# Side-chain swaps in a helical minibinder against an ABM domain-containing protein

The starting design is a 64-residue minibinder with three helices, the first two of which lie against a mostly helical patch of the target, an ABM domain-containing protein from Actinomycetes. Nothing here is measured: every structure and every effect on binding is a prediction.

Target sequence: MTTLHIDNTVHDYDSWKEAFDRYESFRKERGVRSYRIARDAADPQRVFVDLDFDDAGAATEFRGALEKIWATPLSQSQMIGHGAPMLLDVVVSRTL

Starting binder sequence: QSAKELTKEAEDTLVEIASKAQTVEPIDEALDTFAKYFRKFKETGDEKFLRILIRELRKILAKL

Here is the predicted structure of the unmutated complex.
């Protein structure tokens, strides 16, 4: 499993989430199998997204598409900033 | 001409729509269109659906 890890700082979570949800069908069709959204408890404007893929190639292509979407004026209006997206090879996942 | 190249063209056209749109409605229309025809391509393996997708996205783009 490959996870695309995203670290964003957003102006307003609810507005950002509405824009995020707009892309749900695109995420599904491009190979996102599941995802998690988390907010920093100490800084709720800092939003982390993990997108899970079965295929590492699909994750790489999605990262490229995401970076292009982020460059659009509409996406720029939603975000204060972001870190570089990271491709993570998930080597251990365990539920206790 | 390959499915990978056609998919990339469809994605680039979607991104161009998102760049030019001044409201959300063209973006929503483009995303619905993408989901519809990309799913048909995945279900059939027929690349004609990717070409239809690109054509329909270009129609949306042309209105902007």
């Amino acid at each position: 499993m490959t996870t695309l890890h995203i670290d964003n700082t957003v102006h307003d979570y609810d507005s950002w989430k509405e824009a995020f949800d707009r892309y749900e069908s695109f995420r599904k069709e491009r190979g996102v199998r599941s995802y998690r959204i988390a907010r920093d408890a100490a800084d709720p404007q800092r939003v982390f997204v993990d997108l899970d893929f079965d295929d590492a190639g699909a994750a790489t292509e999605f990262r490229g598409a995401l970076e292009k979407i982020w460059a659009t004026p509409l996406s720029q209006s939603q975000m204060i900033g972001h870190g570089a997206p990271m491709l993570l090879d998930v080597v251990v996942s365990r539920t206790l | 001409q390959s499915a990978k190249e056609l998919t990339k063209e469809a994605e680039d056209t979607l991104v161009e729509i998102a760049s030019k749109a001044q409201t959300v409605e063209p973006i929503d229309e483009a995303l619905d269109t993408f989901a519809k025809y990309f799913r048909k391509f995945k279900e059939t393996g027929d690349e004609k659906f990717l070409r239809i997708l690109i054509r329909e996205l270009r129609k949306i783009l042309a209105k902007l």

On binder helix 1, L14 rests against target F26 and V15 against target K68. Binder E11 also touches F26 and forms a salt bridge with target R30, while binder K4 pairs with target E61 and binder D12 with target K68.

On helix 2, binder V24, I27, D28 and L31 gather around target R22. Further along, binder F34 lies against target F26 and R30, and binder F38, R39 and K42 meet target E29.

Each variant is built on the current lead, meaning the best design so far, and compared with it. All swaps are in the binder.

## V24S

V24S on the target: probable impairment, going by the prediction. Binder V24 sits early in helix 2 and leans on target R22, and with serine there the binder has no reliable modelled placement. Arginine has a hydrocarbon stem that nonpolar neighbors can cover, so a plausible reading is that small, polar serine covers it less well than valine.

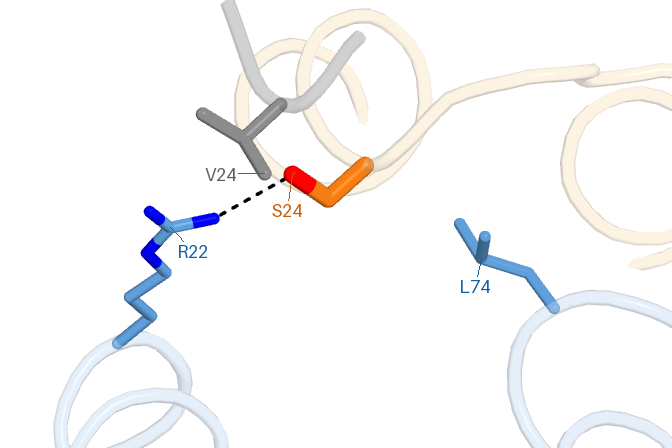
V24S is shown near target R22 and L74, with the old side chain in gray, the new one in orange and target residues in blue. These views use one predicted model apiece and draw its polar contacts as dashes; the text counts only contacts that most of the models share.

## S19R+F34K

Mutant: S19R+F34K; predicted classification: affinity-reducing. In the lead, S19 on binder helix 1 only grazes target T72 and P73, whereas binder F34 lies against target F26 and R30. The variant's position is too uncertain to read new contacts from. Trading an aromatic ring for a positive charge beside a target arginine looks costly, but the two swaps are not tested separately.

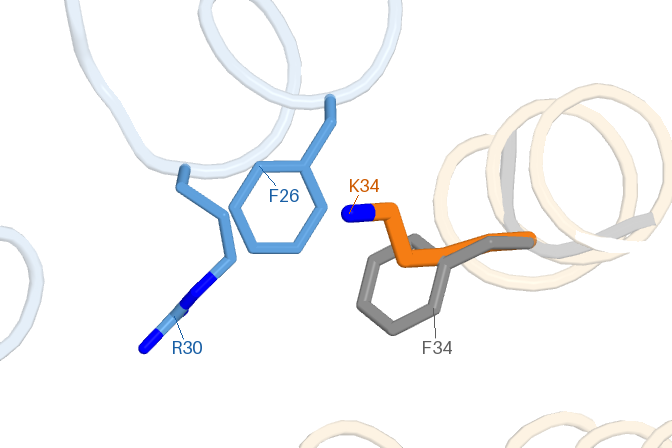
F34K is shown with target F26 and R30, with the variant overlaid on the earlier design's pose.

## D28N

D28N appears, in the model, to impair binding to the target. D28 on binder helix 2 forms a salt bridge with target R22. Asparagine is nearly the same size and can still hydrogen bond, but it is neutral. No dependable complex emerges for the variant, though such a conservative swap suggests that the negative charge itself matters.

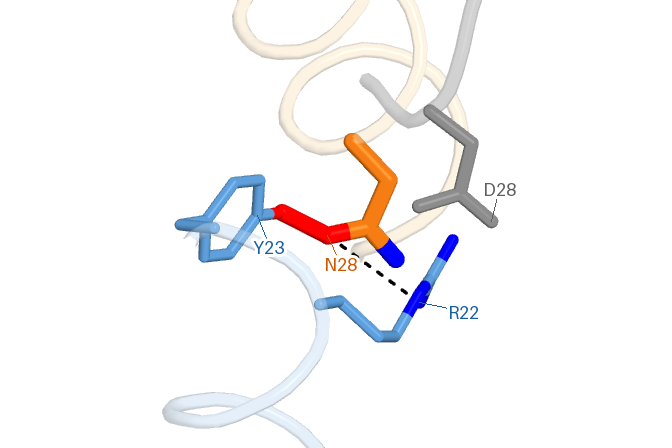
D28N is shown beside target R22 and Y23.

## K4R+E11R

When you put K4R+E11R into the binder, predicted affinity for the target falls. Both positions are on helix 1, where binder K4 pairs with target E61, and binder E11 pairs with target R30 while touching F26. K4R keeps its charge, but E11R puts a positive group where a negative one faced an arginine. That reversal is the likelier culprit, although the swaps come together and their new contacts are unresolved.

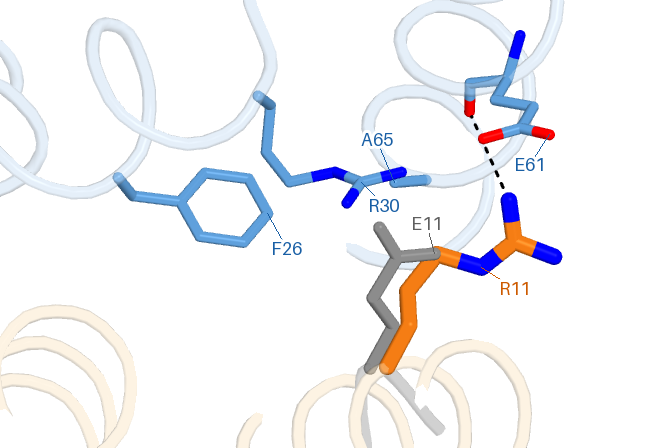
E11R is shown among target F26, R30, E61 and A65.

## T7I+E11Y

The T7I+E11Y form of the binder is expected to grip the target less tightly. T7 on binder helix 1 just brushes target R30, the salt-bridge partner of binder E11. Isoleucine and tyrosine add nonpolar surface, but neither offers that arginine a countercharge. This may explain the loss, though the variant cannot be placed well enough to check.

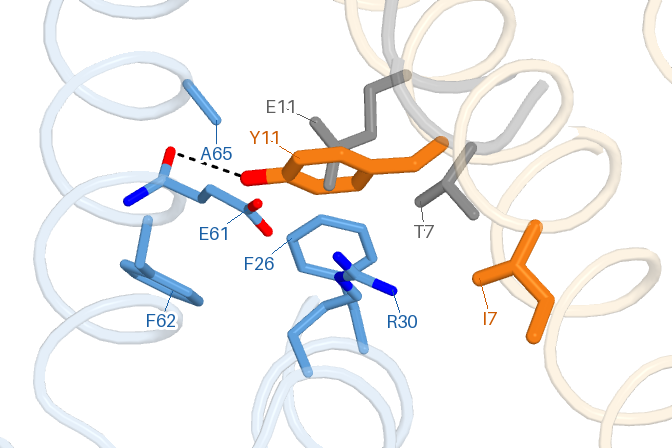
T7I and E11Y are shown with target F26, R30, E61, F62 and A65.

## I27R

The I27R variant's affinity for the target is estimated to be lower than that of the current lead. I27 on binder helix 2 sits against target R22, and no trustworthy arrangement is found once it becomes arginine. The swap probably spoils a compact nonpolar contact, and it may also bring like charges together.

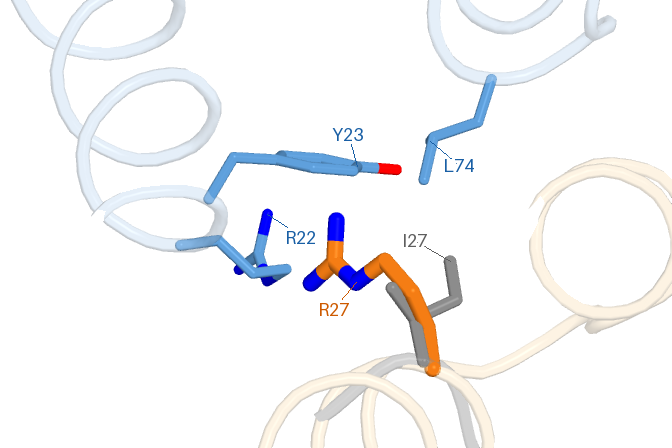
I27R is superimposed on the earlier design's pose, next to target R22, Y23 and L74.

## E11R+F34L

E11R+F34L on the target: a probable impairment of predicted binding. Binder E11 and F34 reach target F26 and R30 from different helices, so this pair alters the same patch from both sides. Arginine reverses the charge, while leucine stays hydrophobic but lacks the flat ring. Either could hurt, and the modelled complex is too uncertain to say which does.

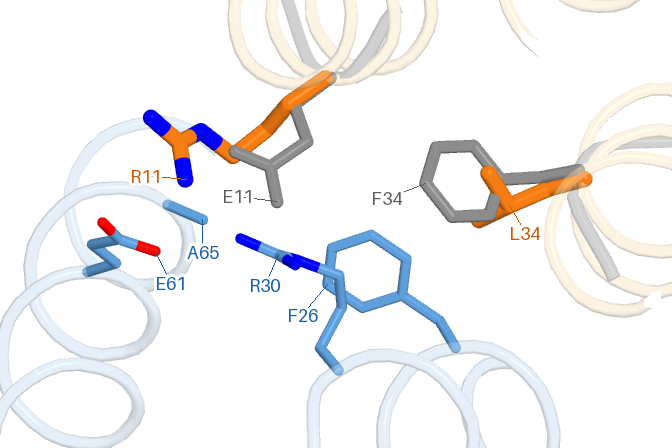
E11R and F34L are shown on the earlier design's pose, with target F26 and R30.

## T13V+K63E

Mutant: T13V+K63E; predicted classification: affinity-enhancing. Binder position 13 is on helix 1 and position 63 is near the end of helix 3, and neither keeps up a contact with the target before or after the swaps. The contacts therefore do not explain the gain. An effect on the binder's own fold or overall charge is possible, but neither swap can be credited alone. Both are carried forward in the new lead.

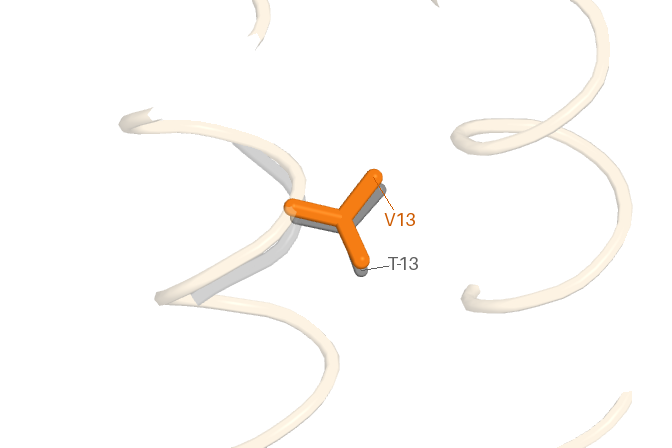
T13V is shown with no target residue close enough to draw.

## T23I

T23I appears to impair predicted binding severely. Binder T23 lies in the loop leading into helix 2 and has no lasting contact with the target, yet the variant loses its well-defined placement. Contacts offer no explanation here. Threonine just ahead of a helix often caps it by hydrogen bonding to the backbone, which isoleucine's side chain cannot do, so a structural role is one possibility.

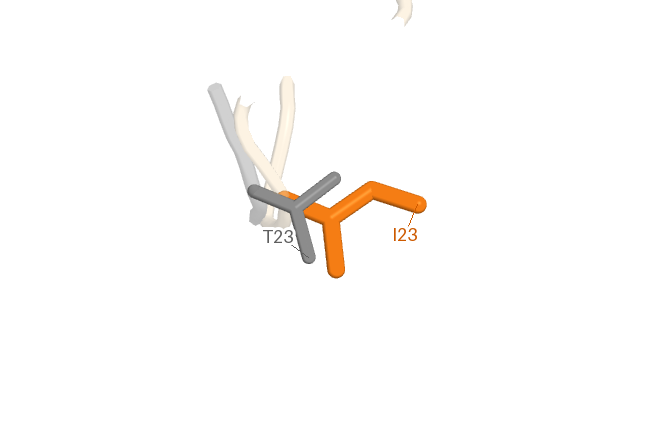
T23I is overlaid on the earlier design's pose, with no target residue near enough to show.

## R39Y

When you put R39Y into the binder, computed affinity for the target falls sharply. In the current lead, R39 on binder helix 2 lies along target E29 and forms a salt bridge with it. Where the tyrosine would sit is unclear. It has bulk but no positive charge, so losing the ion pair is a reasonable explanation.

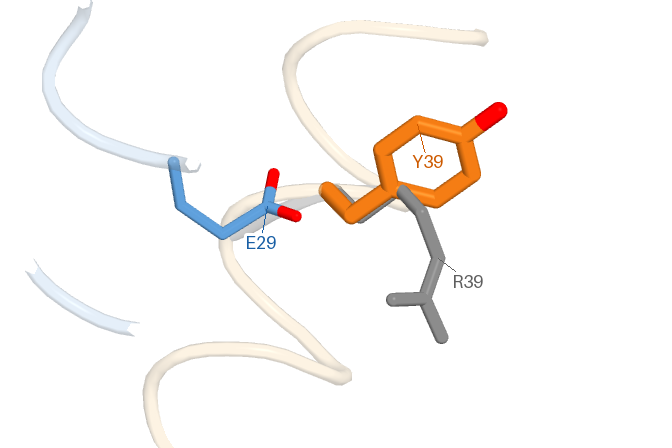
R39Y is shown by target E29, using the earlier design's pose.

## F34W+A35I

The F34W+A35I form of the binder is predicted to grip the target far less tightly. Binder F34 fits against target F26 and R30, and its helix 2 neighbor A35 makes only glancing contact with target S25 and E29. Both swaps add volume, and the variant does not settle convincingly on the target. Crowding is a plausible cause, from either side chain or both.

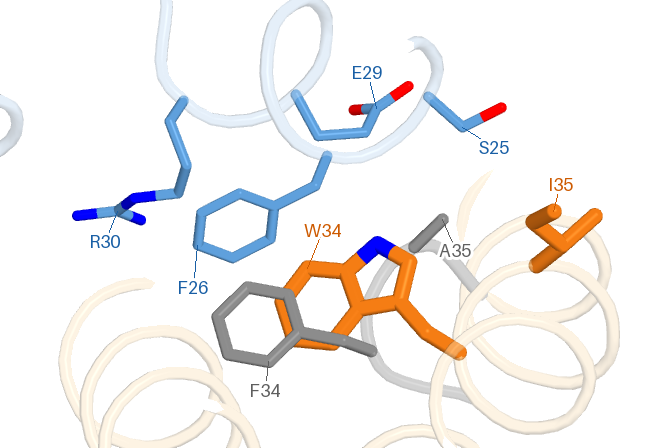
F34W and A35I are shown with target S25, F26, E29 and R30.

## K42Q

The K42Q variant's affinity for the target is estimated to be much lower than that of the current lead. K42 on binder helix 2 presses against target E29, pairs with its charge and hydrogen bonds to its backbone. Glutamine is shorter and neutral, so it probably cannot reproduce that combination. The model gives no firm picture of what it does instead.

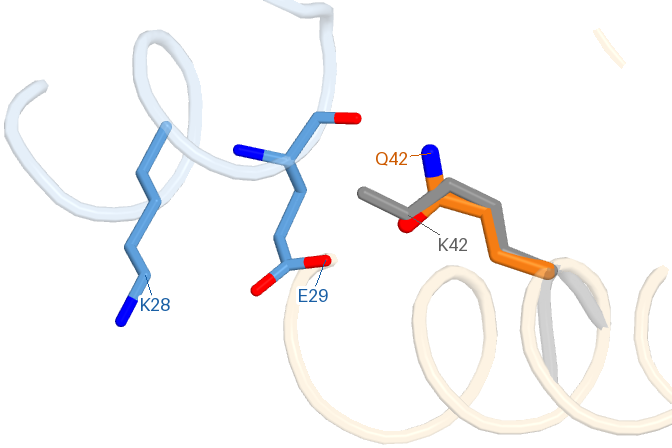
K42Q is placed on the earlier design's pose, beside target K28 and E29.

## I27V+F38L

I27V+F38L on the target: probable impairment, and predicted to be large. These helix 2 swaps trim side chains at opposite ends of the interface, with binder I27 against target R22 and binder F38 against target E29 and R30. The new contacts cannot be read reliably. Since both replacements stay hydrophobic, size and shape seem to matter at one position at least.

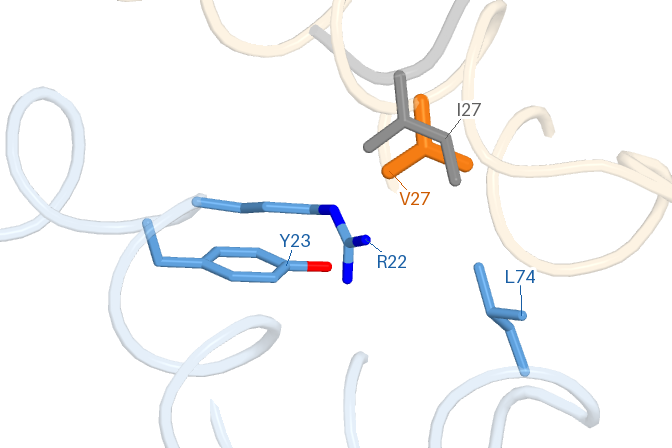
I27V is shown near target R22, Y23 and L74.

## E11L+K42R

Mutant: E11L+K42R; predicted classification: strongly affinity-reducing. E11L removes the helix 1 acid that pairs with target R30. K42R keeps the positive charge facing target E29, but its broader tip may not suit the backbone hydrogen bond that lysine makes. With two swaps and no clear binding mode, the blame cannot be divided.

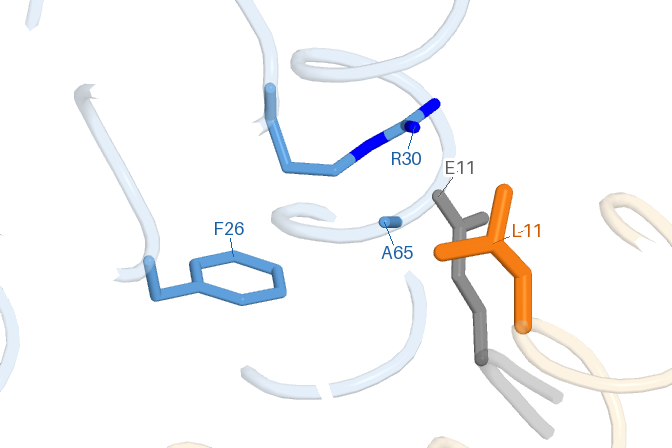
E11L is shown with target F26, R30 and A65.

## F34Y

F34Y appears to improve predicted binding greatly. On binder helix 2, tyrosine keeps phenylalanine's contacts with target F26 and R30 and adds a hydrogen bond to R30. The contacts of binder E11 change too: it leaves target F26, meets target A65 and gains a salt bridge with target K68 while keeping the one with R30.

The likely lesson is that this spot suits a six-membered ring with a polar tip, which preserves the packing while engaging the arginine. As a single swap, F34Y earns the credit, though the gain may come through both the hydrogen bond and the changes around binder E11. It joins T13V+K63E in the current lead.

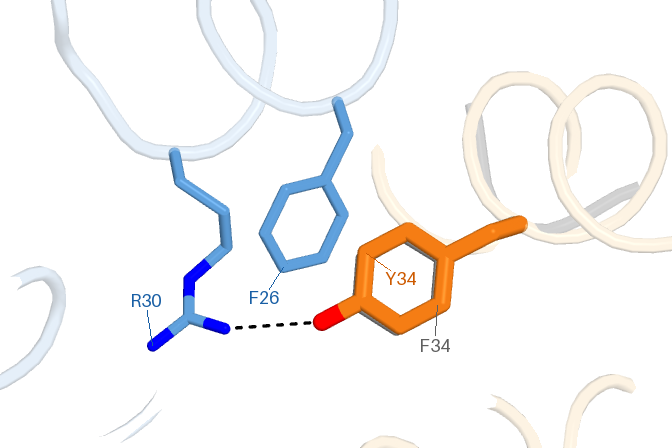
F34Y is shown against target F26 and R30.

## K8D+E47K

When you put K8D+E47K into the binder, modelled affinity for the target falls steeply. Binder position 8 on helix 1 only skims target K68, whether it is lysine or aspartate, and position 47 on helix 3 has no persistent target contact either way. You might expect an acid near that target lysine to help, but no salt bridge forms.

Elsewhere, binder L31 loses the contact it makes with target F26 in the lead. That hints at a shift in fit, but the contacts at the swapped positions do not explain so large a drop.

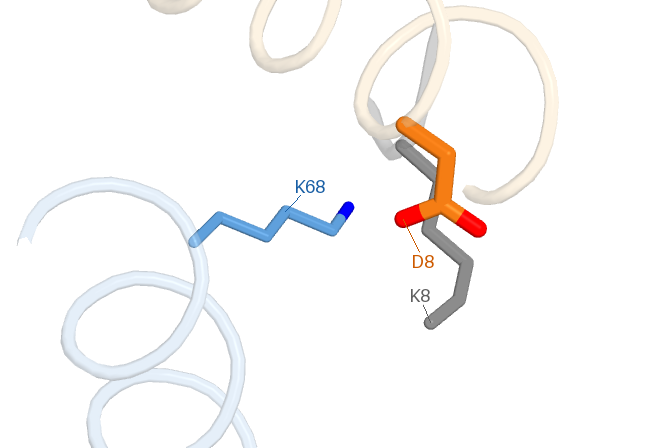
K8D is shown next to target K68.

## I27F+D28Q

The I27F+D28Q form of the binder is computed to grip the target much less tightly. On helix 2, binder F27 lies against target Y23 and L74, giving up isoleucine's contact with target R22. Binder Q28 still touches R22, but trades the salt bridge for a hydrogen bond to its backbone. Binder A35 also gains contact with target S25.

New contacts, then, need not mean a better design. They probably fail to repay what is lost around the target arginine, which fits the D28N result, although neither swap is isolated here.

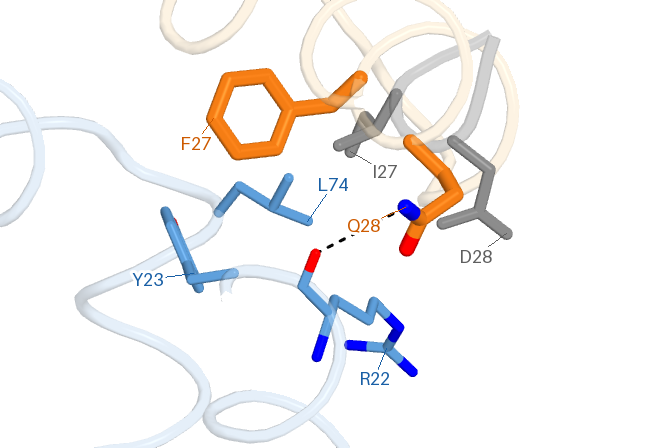
I27F and D28Q are shown with target R22, Y23 and L74.

## A18V+I27T

The A18V+I27T variant's affinity for the target is estimated to be far below that of the current lead. A18 on binder helix 1 lightly touches target Y23 and T72, and binder I27 rests on target R22. Valine adds bulk and favors helices less than alanine, while threonine is smaller and more polar than isoleucine. Either could contribute, and the variant's placement remains uncertain.

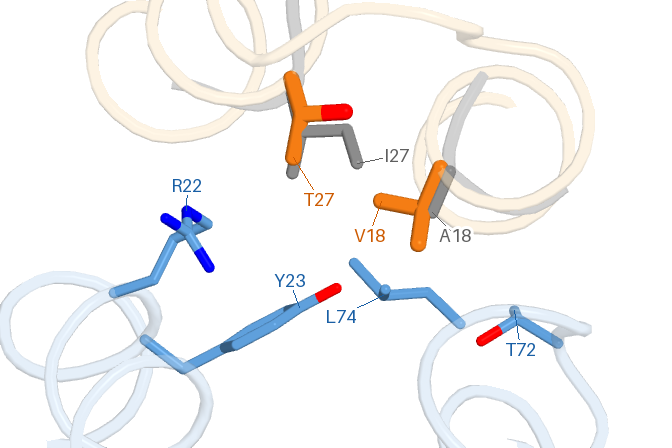
A18V and I27T are overlaid on the earlier design's pose, with target R22, Y23, T72 and L74.

## The final design: T13V+F34Y+K63E

The best design overall carries T13V+F34Y+K63E. It is predicted to bind far better than the starting design, and its interface is modelled with confidence.

Final binder sequence: QSAKELTKEAEDVLVEIASKAQTVEPIDEALDTYAKYFRKFKETGDEKFLRILIRELRKILAEL

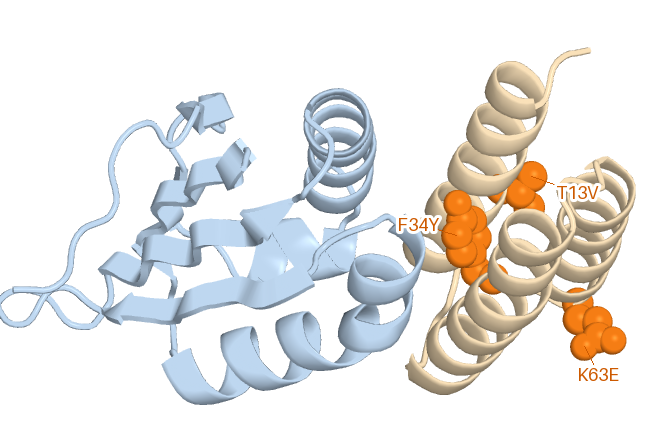
The whole final complex is shown with the target in pale blue, the binder in pale orange and the side chains that differ from the start as orange spheres.

## What this target wants from a binder

The predictions favor a nonpolar center, with binder L14, L31 and Y34 around target F26 and binder F38 against target E29 and R30. Tyrosine at position 34 has the clearest support, since it keeps the ring contact and adds a hydrogen bond. Lysine, leucine and tryptophan there all appear in poorer variants, though always with a second swap.

Around that center, they favor matched charges: binder E11 for target R30 and K68, binder D28 for target R22, and binder R39 and K42 for target E29. Single swaps support the charges at 28, 39 and 42, while the case for E11 rests on paired swaps. Binder D12 and V15 also engage target K68, but are never varied. Against target R22, the preferred nonpolar partners are the branched side chains of binder V24 and I27, and every variant that replaces either does worse.

Away from the interface, the predictions favor keeping binder T23 and the V13 and E63 pair. They argue against neutralizing or reversing the charges at binder positions 11, 28, 39 and 42, placing positive side chains beside the target's arginines, and enlarging binder positions 34 and 35 together.